The target is a plasmid stabilization protein from Verrucomicrobiae. The site combines its N-terminal strand with a neighbouring helical surface, and the binder is an antibody Fv.

Target sequence: MTYEFHPAAEQEYADAAHWYEDQVEGLGGRFAAAIGQAVMSILKEPGRFQHLGDGLRVFRLNRWPYKLYYGYDQGGSHIRIVCVMHQKRQPEYWMERLRR

Starting Fv: VH: QVQLQESGGDLVKPGGSLRLSCAASGFTFSDYWMNWVRQAPGKGLEWLSSISNDGNITNYADSVKGRFTISRDNAKNSLYLQMNSLRAEDTAVYYCARTDLEDDPFSPLGYWGQGTLVTVSS VL: QSALTQPPSASGSPGQSVTISCTGTSSDVGYNPWVSWYQQHPGKAPKLMIYEVTKRPSGVPDRFSGSKSGNTASLTVSGLQAEDEADYFCSSILPSLRTVFGGGTKLTVL

Computed backbone of the complex, before any changes:
């Protein structure tokens, strides 16, 4: 199974980590660790988390106001993180990523 | 004692294919993520690919995605890199590397082989 | 250009301390807890010297130390010895599981 991150999602992660570090020294690193734990959970059990239809799934971080949206092609061979999204945003802005 | 030995480096023409092997010994091979990293002559390190301990998860650098395929055979304690559509810029020493920690994709690369030279030239 | 920036060279006299920096450029890879440092002598494979910013593997002398401030990780080599002359690479692992290496720093012992 191939694992990848959409480039825009990787930038969203970097921007969020930078923002948290600007608020409190060390907080960006704690956010990064939380995203890493989420990634490990998804890789271990990619079919465990809420299915939104058409292979799209969401992982909600426990102590952070962020979600990871990912595509999981059951039987296919791909896990792709498509968005690192703040929970107060609406999903329409990243829907085009699902085509590429 | 952990040992990693690469083999299969050769001179090939552009557009050619080559398969690298890495023989592992001195540890339980199936407990560790494995990686390929290359270094062009006189240049820095470039990570290419990783594969999970059970082989179910693979990941590639953009520079090799679609051309290179990482695989492993845990029964033979072996890691492989199939390289297709080779280009002059693929000329490098190729290292296999094992993570320092068991079953951890965020682990550093604690153990490295000696490297095998791949030369892509007309 | 690498996403991690290192000075191309550093130098010091025996017994001195030298610090090599590693700064994230376009993605904040320096904030990641998965920052490592590798030493490479000519013709040899890299050797892991520091991982998780500050930790030393068994067998690495304590004169090698790591630290981080903001988006910059640092390797400090104290009590510099002739054998420390080598190339040094930082690395970080992204949530995409890609490993990014810095461009390397050639450390010269004067």
């Amino acid at each position: 199974m191939t694992y990848e991150f959409h480039p825009a999602a990787e930038q969203e992660y970097a921007d969020a980590a930078h923002w948290y570090e600007d608020q409190v020294e060390g907080l960006g690193g704690r956010f990064a660790a939380a995203i890493g734990q989420a990634v490990m959970s998804i890789l271990k059990e990619p079919g465990r988390f809420q299915h939104l239809g058409d292979g799209l799934r969401v992982f909600r971080l426990n102590r952070w106001p962020y979600k990871l949206y990912y595509g999981y092609d059951q039987g296919g061979s791909h896990i792709r993180i498509v968005c690192v999204m703040h929970q107060k945003r609406q999903p329409e802005y990243w829907m085009e990523r699902l085509r590429r | 004692q952990v040992q990693l030995q690469e083999s299969g480096g050769d001179l090939v023409k552009p557009g050619g294919s080559l398969r690298l092997s890495c023989a592992a010994s001195g540890f339980t091979f199936s407990d560790y993520w494995m990686n390929w990293v290359r270094q062009a002559p006189g240049k820095g390190l470039e990570w290419l690919s990783s594969i999970s301990n059970d082989g179910n998860i693979t990941n590639y650098a953009d520079s090799v995605k679609g051309r290179f395929t990482i695989s492993r055979d845990n029964a033979k304690n072996s890691l492989y890199l199939q390289m297709n559509s080779l280009r002059a810029e693929d000329t490098a020493v190729y290292y296999c590397a094992r993570t320092d920690l068991e079953d951890d994709p965020f682990s550093p690369l604690g153990y490295w082989g000696q490297g095998t030279l791949v030369t892509v030239s007309s | 250009q690498s996403a991690l920036t290192q000075p191309p060279s550093a130098s010091g006299s025996p017994g001195q301390s030298v610090t090599i920096s590693c700064t994230g450029t376009s993605s904040d890879v320096g904030y990641n807890p998965w920052v490592s440092w590798y030493q490479q002598h000519p013709g040899k494979a890299p050797k892991l010297m520091i991982y998780e910013v500050t930790k030393r593997p068994s067998g690495v002398p304590d004169r090698f130390s790591g630290s981080k401030s903001g988006n910059t990780a640092s390797l400090t080599v104290s009590g510099l010895q002739a054998e420390d002359e080598a190339d040094y690479f930082c690395s970080s692992i992204l949530p995409s599981l890609r490993t990014v290496f810095g461009g390397g720093t050639k450390l010269t012992v004067l």

All structures and binding changes here are computed, with none measured at the bench. Numbering is sequential along each chain and follows no antibody scheme.

At the start, heavy-chain N56 and T58 in CDR-H2 pair backbone to backbone with the target's strand, while CDR-H3 rests on target M40. CDR-L1 lies across the helices, and CDR-L3 sits against target Y3, F5 and Y13. Salt bridges join heavy-chain K65 to target E4 and light-chain R98 to target E10. Each mutant is built on the best design so far, called the baseline.

## Mutant 1: CDR-H2 and CDR-H3

With the starting Fv as the baseline, heavy-chain T58Q/D104Q raises predicted affinity. Position 58 keeps its backbone hydrogen bonds to target M1 and Y3. Q104 packs against target M40, which the aspartate only grazed. A longer, neutral side chain plausibly suits that methionine better, though neither swap is tested alone. Both are carried forward.

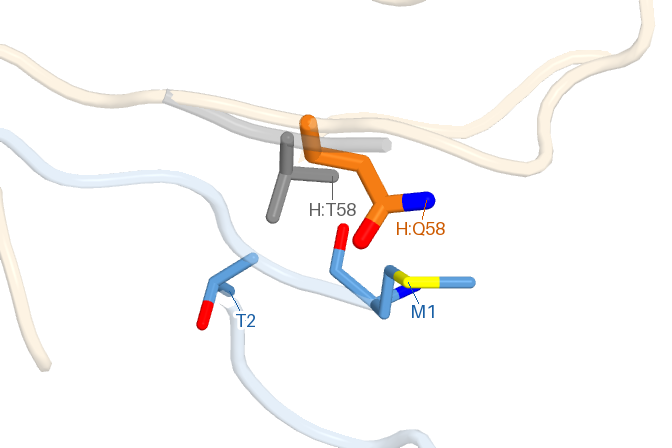
Heavy-chain T58Q beside target M1 and T2, with the old side chain gray, the new one orange and target residues blue. Each close-up shows one of several predicted models, with close polar atoms joined by dashes; the description keeps to bonds found in a majority of the models.

## Mutant 2: Neighbours in CDR-H2

The bottom line on heavy-chain N56S/I57M is poorer predicted binding. S56 keeps the backbone bond to target M1, but M57 trades target L43 for Y3. Heavy-chain Q58 loses its backbone bond to Y3, and the K65 salt bridge opens. The longer methionine may disturb the strand pairing, and the baseline stays.

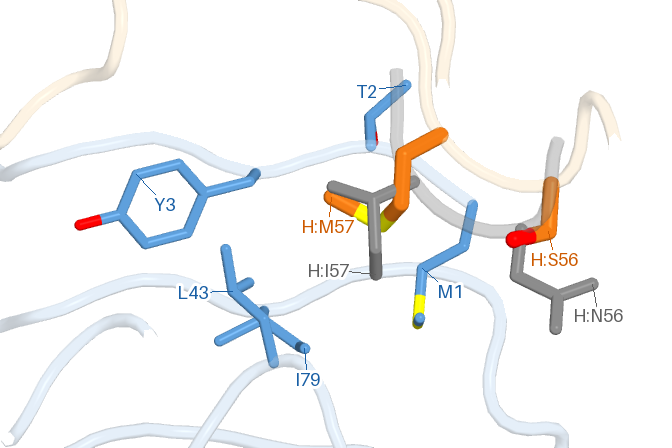
Heavy-chain N56S/I57M with target M1, T2, Y3, L43 and I79.

## Mutant 3: Neighbours in CDR-L3

Bearing light-chain S96Q/L97M, the Fv is predicted to bind far less strongly. Both new residues make backbone hydrogen bonds to target Y3, and M97 reaches target V39 and M40. However, heavy-chain I57 leaves target M1, Q58 loses its bond to Y3, and K65 loses its salt bridge. Longer side chains here seem to gain local contacts at the heavy chain's expense.

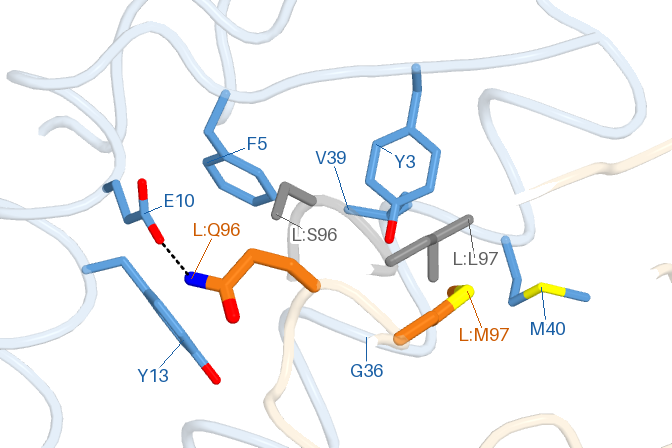
Light-chain S96Q/L97M with target Y3, F5, E10, V39 and M40.

## Mutant 4: CDR-H2 and CDR-L1

Heavy-chain Q58T with light-chain Y31I makes for an essentially unchanged binder in the prediction. The restored threonine keeps the strand pairing and adds a hydrogen bond to target M1's backbone. I31 still covers target A17, E21 and G28, exchanging H18 for Y13, so an aliphatic group may serve there. Neither swap is kept.

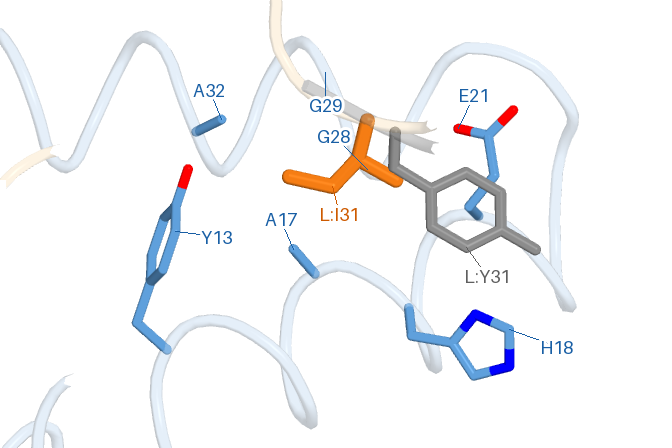
Light-chain Y31I among target Y13, A17, H18, E21 and G28.

## Mutant 5: Positions 59 and 31

Relative to the baseline, heavy-chain N59D with light-chain Y31E sharply lowers predicted affinity. N59 only brushed target Y3, whereas Y31 lay on target A17, H18, E21 and G28. The mutant cannot be placed reliably, so there are no new contacts to read. Replacing a ring with a carboxylate near E21 could both cost packing and add repulsion.

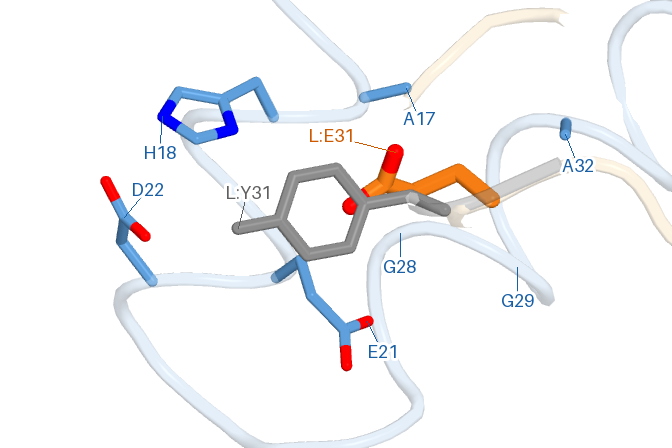
Light-chain Y31E with target A17, H18, E21, D22 and G28.

## Mutant 6: CDR-H2 and CDR-L3

For heavy-chain I57V with light-chain S96Y, the verdict is much poorer predicted binding. The shorter valine holds target L43 but loses M1. Y96 spreads over target Y3, F5 and E10, yet the heavy-chain Q58 bond to Y3 and the K65 salt bridge disappear. As in mutant 3, bulk at 96 may be displacing CDR-H2.

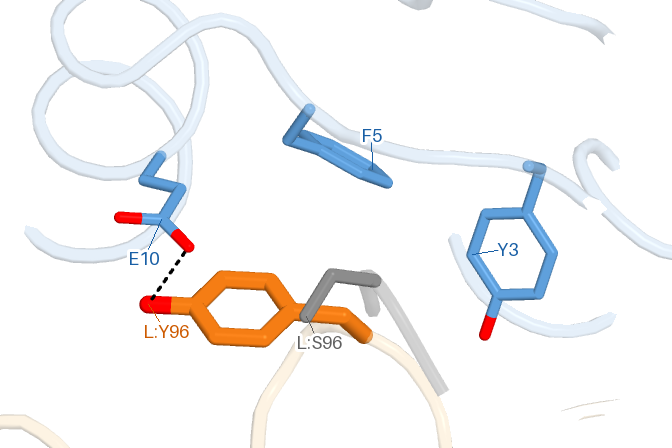
Light-chain S96Y with target Y3, F5 and E10.

## Mutant 7: Positions 96 and 98

With light-chain S96D/R98D, the Fv is expected to bind far more weakly. In the baseline, S96 hydrogen-bonds to target E10 and R98 forms a salt bridge with it. No dependable arrangement emerges for the mutant, but two aspartates would probably repel that glutamate.

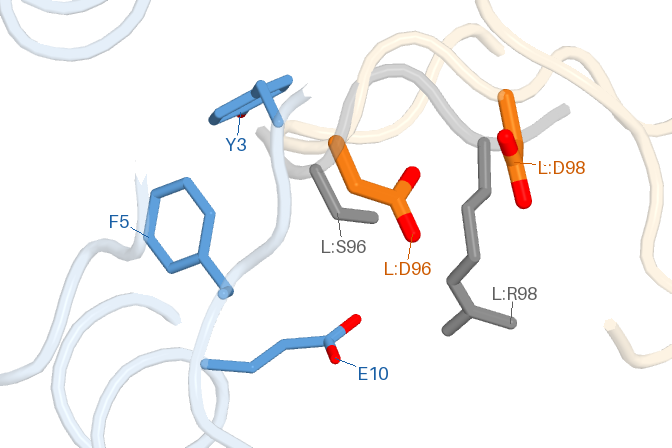
Light-chain S96D/R98D with target Y3, F5 and E10.

## Mutant 8: CDR-L1 and CDR-L3

Light-chain S27T/S96Y makes for a much worse predicted binder. T27 settles against target A14, which serine hardly reached. Y96 contacts target F5 and E10 but lacks serine's hydrogen bond to E10. Heavy-chain I57, Q58 and K65 lose target M1, Y3 and E4 respectively. With CDR-H2 unedited this time, suspicion falls more firmly on the tyrosine.

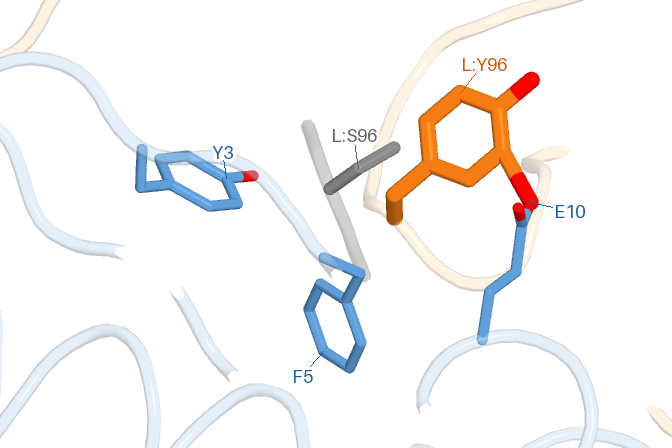
Light-chain S96Y beside target Y3, F5 and E10.

## Mutant 9: CDR-H3 and CDR-L3

Compared with the baseline, heavy-chain P105A with light-chain L94Y raises predicted affinity. Local contacts do not explain this: A105 largely gives up proline's packing on target M40, and position 94 only skims target E10 either way. Elsewhere, heavy-chain D103 gains a salt bridge to target K44, and light-chain S27 meets target H18. Removing the proline may let CDR-H3 resettle, but the two effects cannot be separated. Both swaps join the baseline.

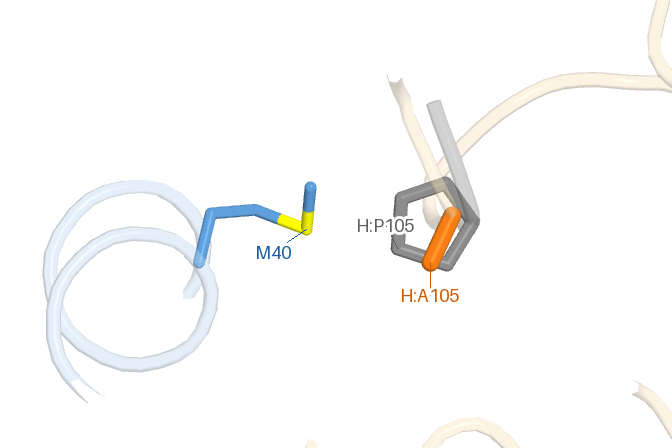
Heavy-chain P105A beside target M40.

## Mutant 10: Positions 30 and 96

The upshot of light-chain G30L/S96I is poorer predicted binding. L30 gains packing on target E21, and I96 adds target E10 to its F5 contact. Meanwhile light-chain Y31 loses E21, light-chain S27 loses target H18, and heavy-chain Q58 loses its bond to target Y3. The added bulk appears to unseat existing contacts.

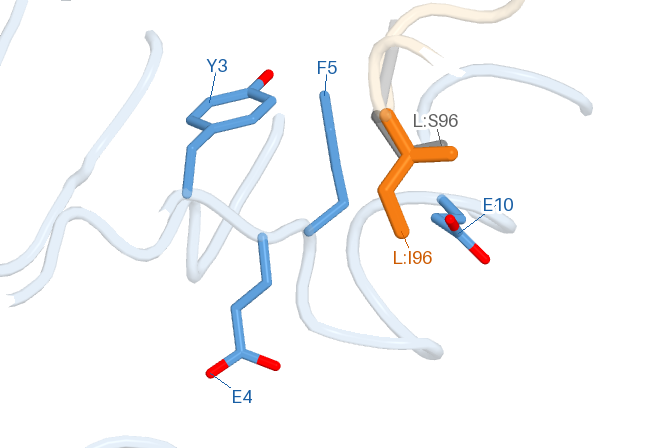
Light-chain S96I with target Y3, E4, F5 and E10.

## Mutant 11: Positions 58 and 104

Carrying heavy-chain Q58I/Q104P, the Fv is predicted to bind much less strongly. I58 preserves both backbone bonds, but P104 nearly leaves target M40, and neighbouring D103 loses its salt bridge to target K44. Light-chain contacts with target E21 and A32 also go. Proline's constraint on CDR-H3 is the likelier cause, although it is not isolated.

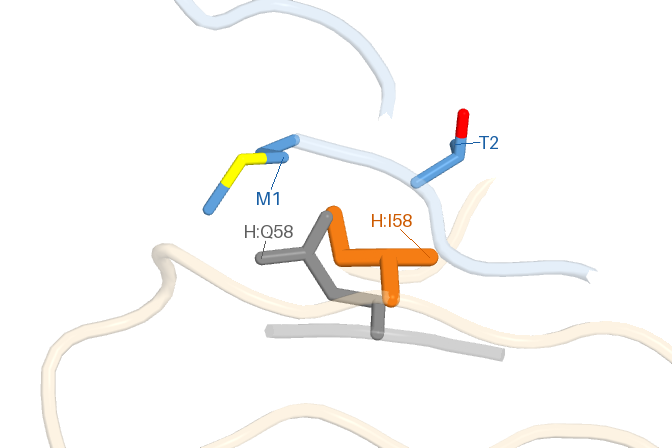
Heavy-chain Q58I beside target M1 and T2.

## Mutant 12: Positions 58 and 31

Heavy-chain Q58W with light-chain Y31F makes for a binder of about the same predicted strength. W58 keeps the strand pairing, packs against target M1 and T2, and hydrogen-bonds to T2. F31 covers the same helical patch as tyrosine but lacks its backbone bond to target G29. The swaps may each be neutral or may cancel, and neither is kept.

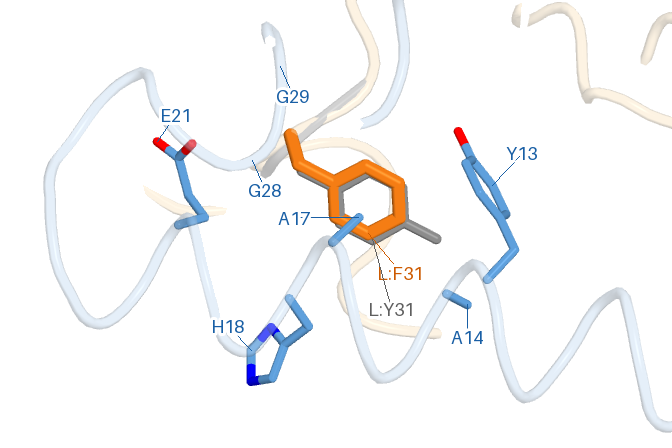
Light-chain Y31F among target Y13, A14, A17, H18, E21, G28 and G29.

## Mutant 13: Positions 57 and 97

Against the baseline, heavy-chain I57T with light-chain L97T lowers predicted affinity. T57 retains target L43 but loses M1, while T97 still rests on target Y3. Both swaps put a smaller, more polar group against largely hydrophobic partners, which probably buries them less well.

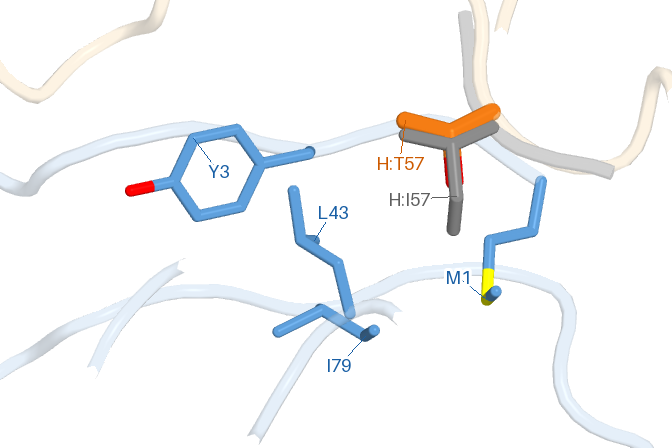
Heavy-chain I57T with target M1, Y3, L43 and I79.

## Mutant 14: Positions 94 and 96

The bottom line on light-chain Y94H/S96I is much poorer predicted binding. H94 packs against target E10 and Y13, where tyrosine made little contact, and I96 also reaches E10. Yet the same contacts with target Y3, H18 and E21 vanish as in mutant 10. That implicates the shared isoleucine, with the partner swap perhaps setting the size of the drop.

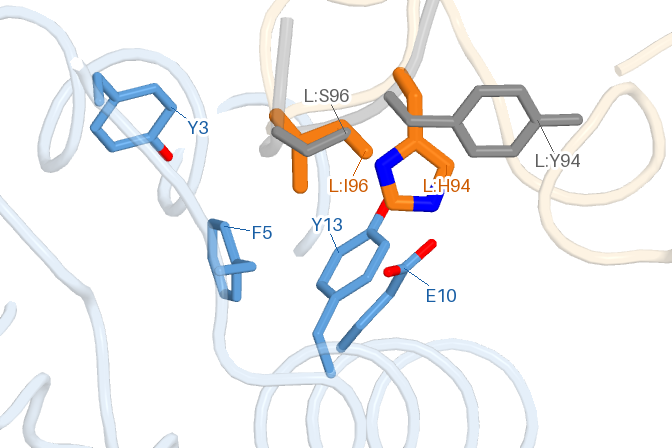
Light-chain Y94H/S96I with target Y3, F5, E10 and Y13.

## Mutant 15: Positions 31 and 98

Bearing light-chain Y31G/R98Y, the Fv is expected to bind less strongly. G31 offers only a backbone hydrogen bond to target Y13 in place of the ring's broad packing. Y98 loses the salt bridge to target E10 and finds no lasting partner. CDR-H2 also slips from target L43 and Y3. Either swap could account for the decline.

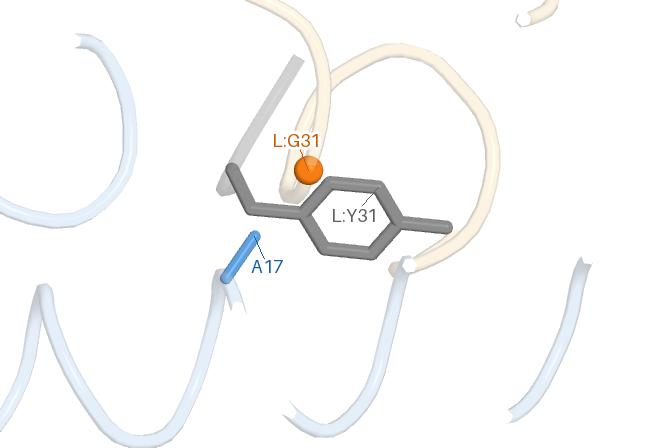
Light-chain Y31G near target A17, with the old binder superimposed on the new pose.

## The resulting design

The best design is mutant 9, which carries heavy-chain T58Q/D104Q/P105A and light-chain L94Y. It is predicted to bind better than the starting Fv, and its interface is modelled with confidence.

Final Fv: VH: QVQLQESGGDLVKPGGSLRLSCAASGFTFSDYWMNWVRQAPGKGLEWLSSISNDGNIQNYADSVKGRFTISRDNAKNSLYLQMNSLRAEDTAVYYCARTDLEDQAFSPLGYWGQGTLVTVSS VL: QSALTQPPSASGSPGQSVTISCTGTSSDVGYNPWVSWYQQHPGKAPKLMIYEVTKRPSGVPDRFSGSKSGNTASLTVSGLQAEDEADYFCSSIYPSLRTVFGGGTKLTVL

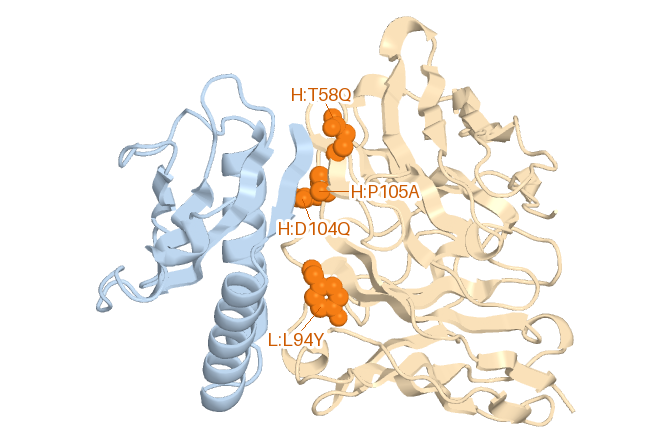
The whole final complex, with the target pale blue, the binder pale orange and side chains that differ from the start as orange spheres.

## What this target wants

Because every swap came with a partner, preferences at single positions remain inferences. Along the strand, the predictions favor intact backbone pairing of heavy-chain 56 and 58 with target M1 and Y3: every mutant that loses the Y3 bond fares worse. The side chain at 58 seems permissive, accepting glutamine, threonine or tryptophan. Heavy-chain 57 does best as isoleucine, spanning target M1 and L43.

In CDR-L3, they favor a small serine at light-chain 96, between the nonpolar P95 and L97. Every replacement of that serine accompanies a loss, even when it adds contacts.

On the helices, they favor a substantial hydrophobic or aromatic side chain at light-chain 31, and neutral heavy-chain Q104 against target M40. Heavy-chain A105 is favored together with light-chain Y94. Heavy-chain F106 and light-chain W34 supply aromatic packing around target G36, though neither was varied.

Finally, the predictions favor keeping the salt bridges from heavy-chain K65, heavy-chain D103 and light-chain R98 to target E4, K44 and E10 respectively. They disfavor acids facing target E10 or E21, proline at heavy-chain 104, and added bulk that gains local contact at the cost of the strand pairing.